Design review: a minibinder against a bacterial DUF2267 domain-containing protein

The binder covers a largely helical surface of the target, a bacterial DUF2267 domain-containing protein. That surface takes in a stretch near the N-terminus, a patch of aromatic and aliphatic side chains, and a run of helix and loop farther along the chain. All structures and outcomes described here are computed predictions, and none has been measured.

Target sequence: MPVPVEYQRASDDFYRYLIDARDTAGLWSTHVTYTMTQGVFQTFRRRLSTEDAIAFANVLPICLKALFVTDWNTNEPQKPFETREEMTKEVKSLRREHNFSTETAIRDVATVLRRYVDEEAFDRVLAQLPDGAFDFWEV

Starting binder, 68 residues: DDDDDAEFDAMLKQYEDSPEELADFIKALADFLFEMMDDPDSEEYIYYLKMLGRGLEYFLYLIKKANQ

Predicted complex (target, then binder):
């Protein structure tokens, strides 16, 4: 019985994302890359109101959306956007066990993620978010 | 298929007052799918991927509703 194309494509895209991001970041496994992607998402999400985080989540494909909403504490204080260097330190400090995120983690995730979203819709949402959000995903 | 969608929606409705429990369910489902990613064409994987997609839509709806 044939699998509907849309679900097969969603499955292939998530696997391809992880392979592409692994290779771009120079990492050795998709497990480490999965963790790096979560860290980048958690760092970005911390700078958003709940409403803005929902708007951003809605432009992500299913599996990446799931990573974005994992461990979401809506009661944490919102942080301002900082330099990429400062926010990369935050990415590297999260989930200390199995966190092998690199100095280029944000740029590498942004580079690859843009291949798996509707880039016009993605940029449109970012333009409606606080100052710094667009620059966070700039490559 | 359409029967799966109706089944998922009925199950998800039970979380209407429990977005925290739905969040825990979504996390477990996402972790399960990541560990099954070596067979992404299987009917089992696709079934749970559909459930994840519907669950995420409902979770974001509940969070948005609670934030009003």
């Amino acid at each position: 019985m044939p699998v509907p194309v849309e679900y097969q494509r969603a499955s292939d895209d998530f696997y391809r994302y992880l392979i592409d991001a692994r290779d771009t970041a120079g990492l050795w496994s998709t497990h480490v890359t999965y963790t790096m992607t979560q860290g980048v998402f958690q760092t970005f999400r911390r700078r958003l109101s709940t409403e803005d985080a929902i708007a951003f989540a809605n432009v992500l494909p299913i599996c990446l959306k799931a990573l974005f909403v994992t461990d979401w504490n809506t009661n944490e204080p919102q942080k301002p956007f900082e330099t990429r260097e400062e926010m990369t330190k935050e990415v590297k400090s999260l989930r200390r066990e199995h966190n092998f995120s690199t100095e280029t983690a944000i740029r590498d995730v942004a580079t690859v993620l843009r291949r798996y979203v509707d880039e016009e819709a993605f940029d449109r949402v970012l333009a409606q978010l606080p100052d710094g959000a667009f620059d966070f995903w700039e490559v | 298929d359409d029967d799966d969608d109706a089944e998922f929606d009925a199950m998800l409705k039970q979380y209407e007052d429990s977005p925290e429990e739905l969040a825990d369910f979504i996390k477990a489902l996402a972790d399960f799918l990541f560990e099954m990613m070596d067979d992404p064409d299987s009917e089992e994987y696709i079934y749970y991927l559909k459930m994840l997609g519907r669950g995420l839509e409902y979770f974001l709806y509940l969070i948005k509703k609670a934030n009003q």

The starting binder meets the target through its second helix, its third helix and the loop between them. Each mutant is compared with the baseline, the best design up to that point.

Mutant 1. Asparagine in place of Tyr45 and methionine in place of Ile46, both in the binder's third helix, give a predicted loss. The tyrosine rests against target Ser11, whereas the smaller asparagine hydrogen-bonds to it. Position 46 moves from target Val3 to Gln8, and binder Lys27 loses its salt bridge to target Asp71. The new hydrogen bond may be poor compensation for a ring, but this pair cannot separate the swaps.

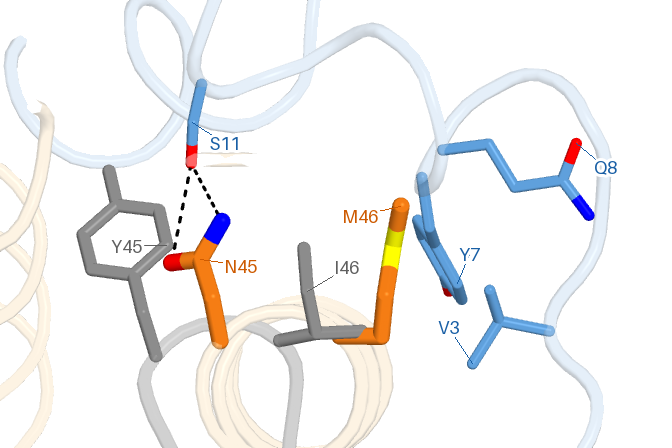
Asn45 and Met46 near target Val3, Tyr7, Gln8 and Ser11, with old side chains gray, new ones orange and target residues blue. In every panel, a dashed line is a polar contact in that particular model; a bond that most other predictions lack is treated as absent in the text.

Mutant 2. With isoleucine in place of Leu52 in the third helix, the binder is predicted to bind more weakly. Leucine reaches target Ile62 and Ala66, while isoleucine keeps only Ile62, and the Lys27 salt bridge to target Asp71 disappears. The two side chains are equal in size, so branching next to the backbone probably fits this nonpolar spot less well.

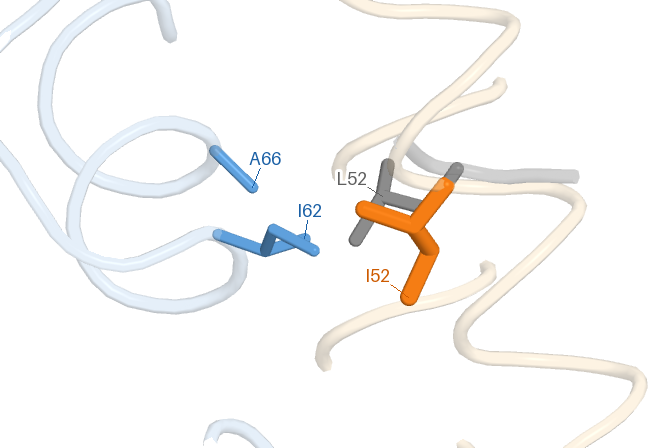
Isoleucine in place of Leu52, beside target Ile62 and Ala66.

Mutant 3. Methionine in place of Phe59, also in the third helix, brings a predicted loss. Phenylalanine lies against target Trp72, but methionine meets Val69 instead. Binder Ile63 shifts from target Ile54 to Trp72, and binder Leu56 leaves target Ile62. A flexible chain seems a poor substitute for a ring next to the tryptophan.

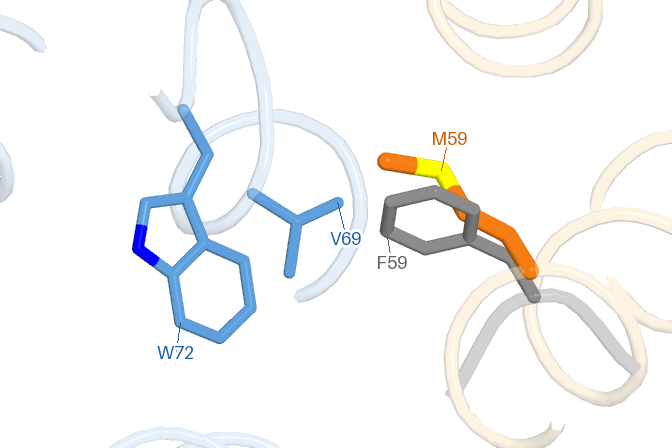
Methionine in place of Phe59, with target Val69 and Trp72.

Mutant 4. Serine in place of Pro40 in the loop, with leucine in place of Lys64 in the third helix, produces a large predicted loss. In the baseline, the proline only grazes target Ser11 and the lysine leans on target Ile54. The mutant cannot be placed reliably on the target, so its contacts offer no explanation and neither swap can be singled out.

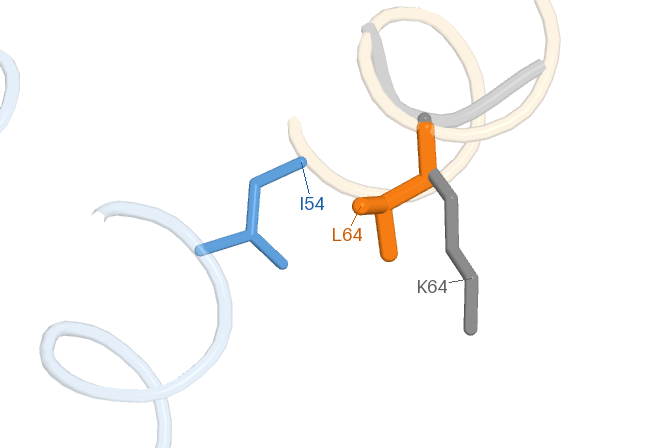
Leucine in place of Lys64 near target Ile54, with the mutant overlaid on the baseline pose.

Mutant 5. Tryptophan in place of Met37, in the loop, is predicted to weaken binding. Methionine nestles among target Phe14, Tyr15 and Leu18, whereas tryptophan makes no consistent contact with the target. The rigid double ring is probably too bulky for a patch that a pliable nonpolar chain can follow.

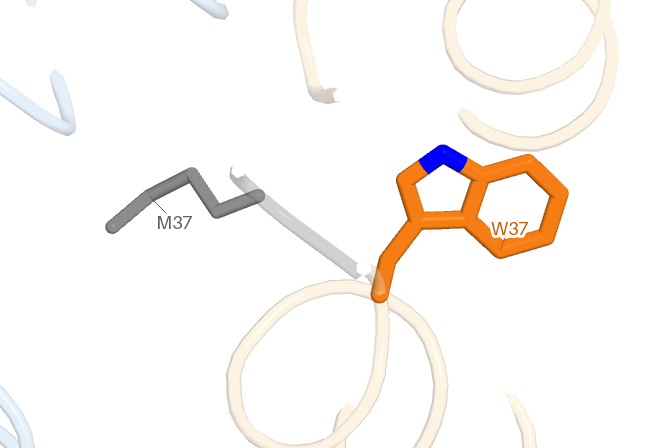
Tryptophan in place of Met37, with the old binder overlaid on the new pose and no target residue near enough to draw.

Mutant 6. Glutamine in place of Lys50 and phenylalanine in place of Leu52, both in the third helix, lead to a large predicted loss. The baseline has the lysine along target Tyr7 and the leucine against target Ile62 and Ala66, but the mutant has no dependable pose. Crowding at position 52 is plausible, given its sensitivity in mutant 2, though the glutamine could also be responsible.

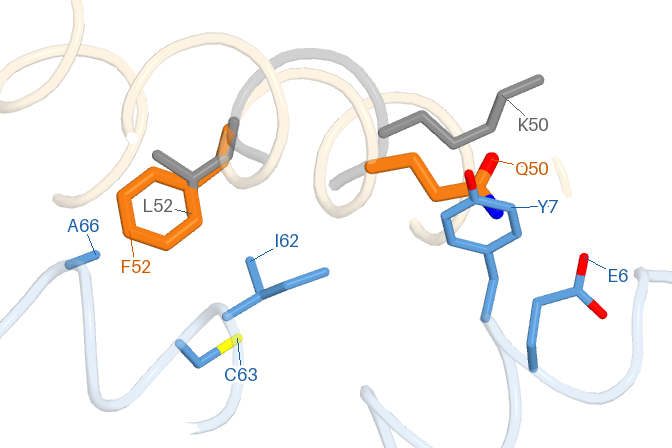
Gln50 and Phe52 overlaid on the baseline pose, near target Glu6, Tyr7, Ile62, Cys63 and Ala66.

Mutant 7. Asparagine in place of Leu56, in the third helix, leaves predicted binding about level. Leucine touches target Ile62, Lys65 and Ala66. Asparagine retains the latter two and hydrogen-bonds to the backbone of Ile62, while binder Ile26 and Leu60 pick up nonpolar contacts. These additions may offset the missing leucine. The baseline stays.

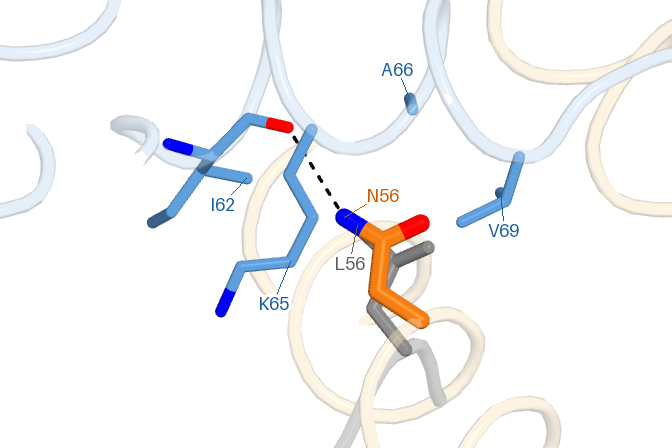
Asparagine in place of Leu56, among target Ile62, Lys65, Ala66 and Val69.

Mutant 8. Phenylalanine in place of Lys50, in the third helix, results in a predicted loss. Lysine contacts only target Tyr7, while the ring also reaches Met1, Val3 and Pro4. The contacts do not explain the outcome, and wider coverage of the target's N-terminal end is evidently no guarantee of improvement.

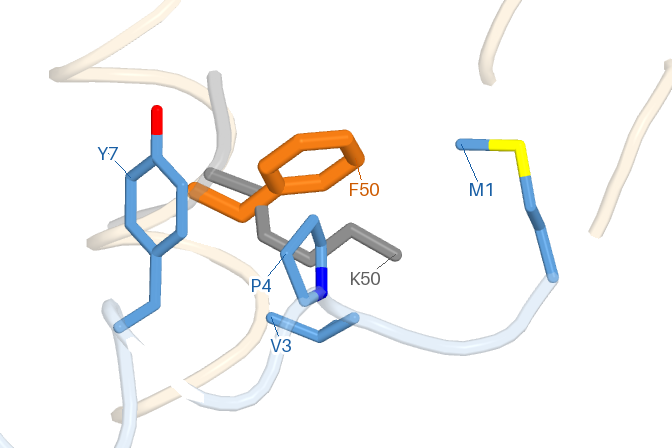
Phenylalanine in place of Lys50, with target Met1, Val3, Pro4 and Tyr7.

Mutant 9. Arginine in place of Pro40, in the loop, yields a large predicted gain. Where proline merely brushes target Ser11, arginine lies along Ser11 and Tyr15 and forms a salt bridge with Asp12. That target aspartate also sits near binder Asp41, so the positive charge probably eases a repulsion as well as adding an attraction. Binder Met37 gives up target Leu18. This mutant becomes the baseline, and Arg40 is carried forward.

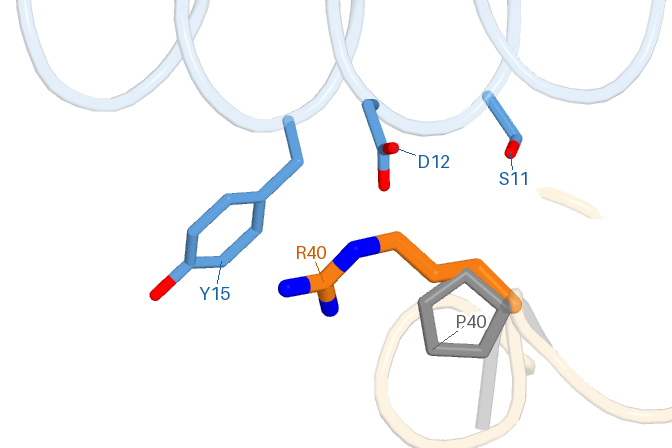
Arginine in place of Pro40, beside target Ser11, Asp12 and Tyr15.

Mutant 10. Methionine in place of Ala30, in the second helix, makes no appreciable predicted difference. Alanine hardly reaches target Tyr34 and Ala66, whereas methionine extends into the pocket they form with Phe14, Cys63 and Leu67. There is room for a larger side chain, but the cost of ordering a flexible one may cancel the benefit. The swap is not kept.

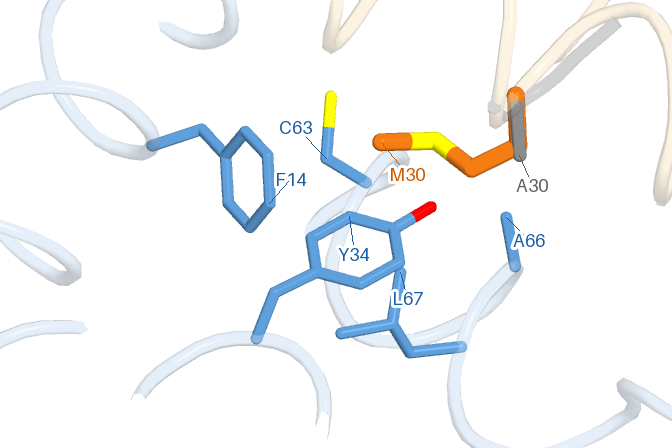
Methionine in place of Ala30, among target Phe14, Tyr34, Cys63, Ala66 and Leu67.

Mutant 11. Methionine in place of Ile46, now without a partner swap, is predicted to bind about as well as the baseline. This third-helix position keeps target Val3 and trades Tyr7 for Gln8, apparently an even exchange. That points toward Asn45 as the liability in mutant 1, although the baseline has since changed. Ile46 remains.

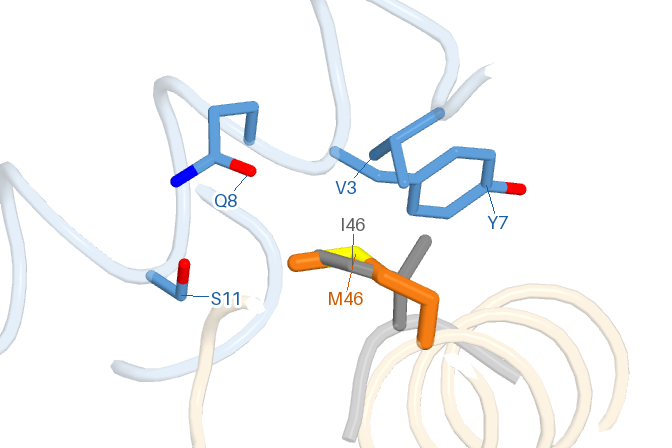
Methionine in place of Ile46, near target Val3, Tyr7, Gln8 and Ser11.

Mutant 12. Tyrosine in place of Phe34 in the second helix and valine in place of Leu56 in the third leave the prediction essentially unchanged. Tyrosine preserves the ring's contacts with target Leu18, Thr30, His31 and Tyr34, adding hydrogen bonds to Thr30 and the His31 backbone. Valine keeps target Lys65 and Ala66 but exchanges Ile62 for Val69. Elsewhere, binder Glu57 gains a salt bridge to target Lys65, and binder Glu35 loses a hydrogen bond to target His31. The swaps may each be neutral or may cancel, and neither is kept.

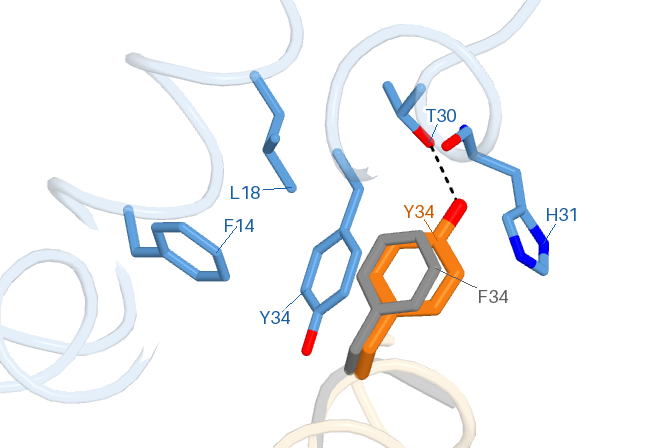
Tyrosine in place of Phe34, with target Phe14, Leu18, Thr30, His31 and Tyr34.

Mutant 13. Carrying serine in place of Ala23 in the second helix and glutamate in place of Arg40 in the loop, the binder is predicted to bind more weakly. Alanine has no stable contact, and serine only skims target Val69 and Asp71. Glutamate hydrogen-bonds to target Ser11, but forfeits Tyr15 and puts a negative charge beside Asp12, arginine's salt-bridge partner. Charge reversal is the likelier cause, though it is not isolated here.

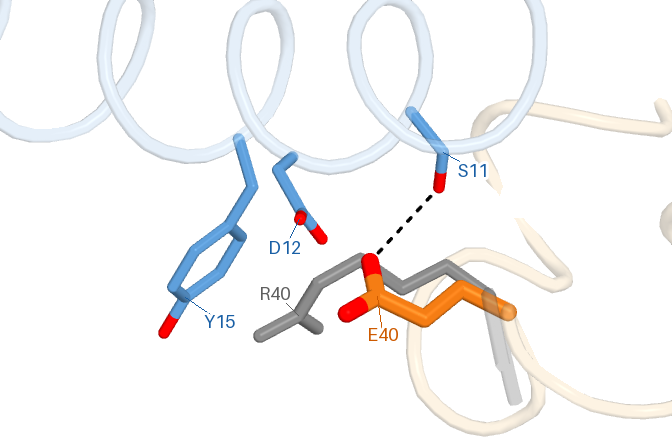
Glutamate in place of Arg40, near target Ser11, Asp12 and Tyr15.

Mutant 14. Aspartate in place of Arg40, the only swap, causes a large predicted loss. The loop's backbone hydrogen-bonds to target Ser11 at this position, but the Tyr15 contact and the salt bridge are gone, and the new carboxylate lies close to target Asp12. Together with mutants 9 and 13, this suggests that the site rewards a long, positive side chain.

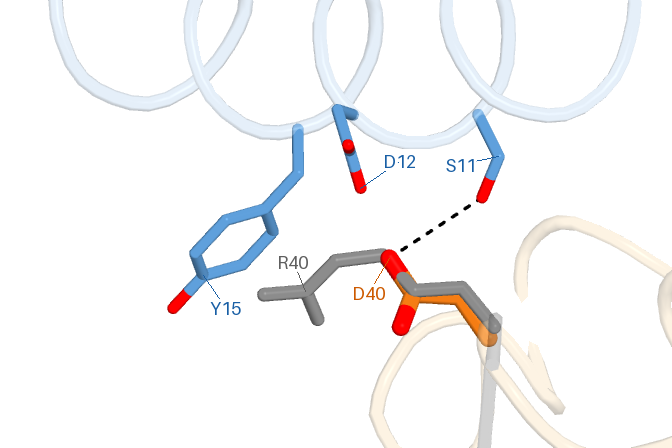
Aspartate in place of Arg40, near target Ser11, Asp12 and Tyr15.

Mutant 15. With leucine in place of Ala30 in the second helix and histidine in place of Leu49 in the third, the binder is predicted to bind more tightly. Leucine fills the pocket of target Phe14, Tyr34, Cys63, Ala66 and Leu67 that alanine leaves mostly open. Position 49 keeps target Ser11 and moves from Tyr7 to Ala10 and Ile62. Nearby, binder Phe34, Met37 and Leu52 gain target Phe14, Leu18 and Cys63, respectively. Methionine reaches the same pocket without benefit in mutant 10, so the gain could come from leucine's shape, the histidine or both. Both swaps enter the baseline.

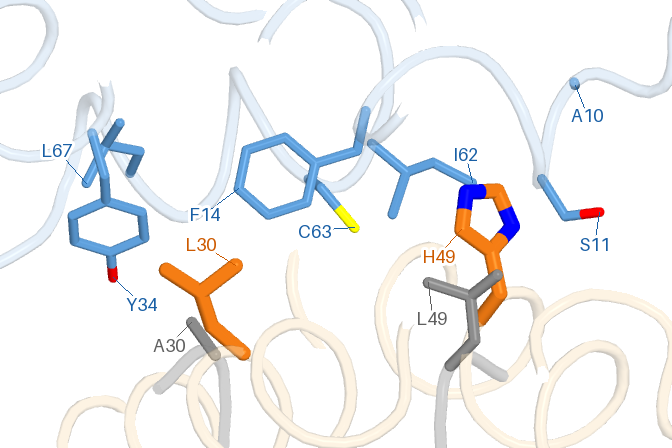
Leu30 and His49 with target Ala10, Ser11, Phe14, Tyr34, Ile62, Cys63 and Leu67.

Mutant 16. Aspartate in place of Phe34, in the second helix, incurs a large predicted loss. The ring sits among target Phe14, Leu18, Thr30, His31 and Tyr34, while aspartate makes only glancing contact with Phe14 and Leu18. Binder Met37 also loses target Leu18. A short, charged side chain probably leaves this largely nonpolar patch unfilled and is costly to remove from water.

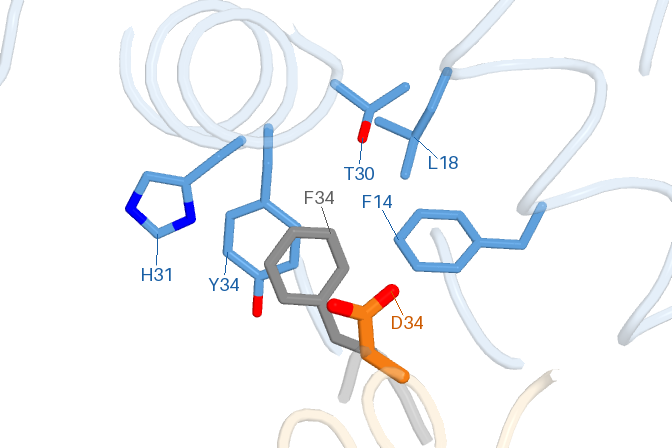
Aspartate in place of Phe34, with target Phe14, Leu18, Thr30, His31 and Tyr34.

The best design is mutant 15, which differs from the start by Leu30, Arg40 and His49. It shows a large predicted gain over the starting binder, and its interface is modelled with confidence.

Final binder: DDDDDAEFDAMLKQYEDSPEELADFIKALLDFLFEMMDDRDSEEYIYYHKMLGRGLEYFLYLIKKANQ

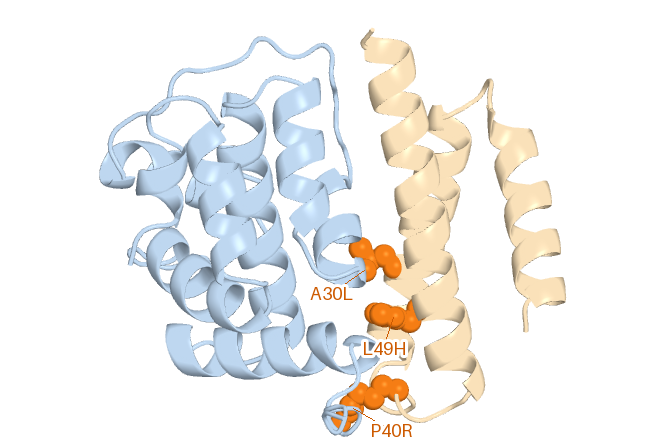
The final complex, with the target pale blue, the binder pale orange and side chains that differ from the start as orange spheres.

The predictions favor a well-fitted nonpolar core with a positive charge at its edge. The clearest improvement is arginine at binder position 40, facing target Asp12 and Tyr15. The core is best served by an aromatic ring at 34 against target Leu18 and Tyr34, methionine at 37 by target Phe14 and Tyr15, leucine at 52 on target Ile62 and Ala66, and phenylalanine at 59 beside target Trp72. Leucine at 30 and histidine at 49 are favored as a pair, and tyrosine at 45 is tentatively worth keeping. Positions 46 and 56 appear more permissive.

The predictions disfavor acidic side chains at binder position 40, aspartate at 34, tryptophan at 37, phenylalanine at 50, isoleucine at 52 and methionine at 59. Ser40 with Leu64 and Gln50 with Phe52 are also pairs to avoid. On this surface, shape and charge appear to matter more than simply adding contacts.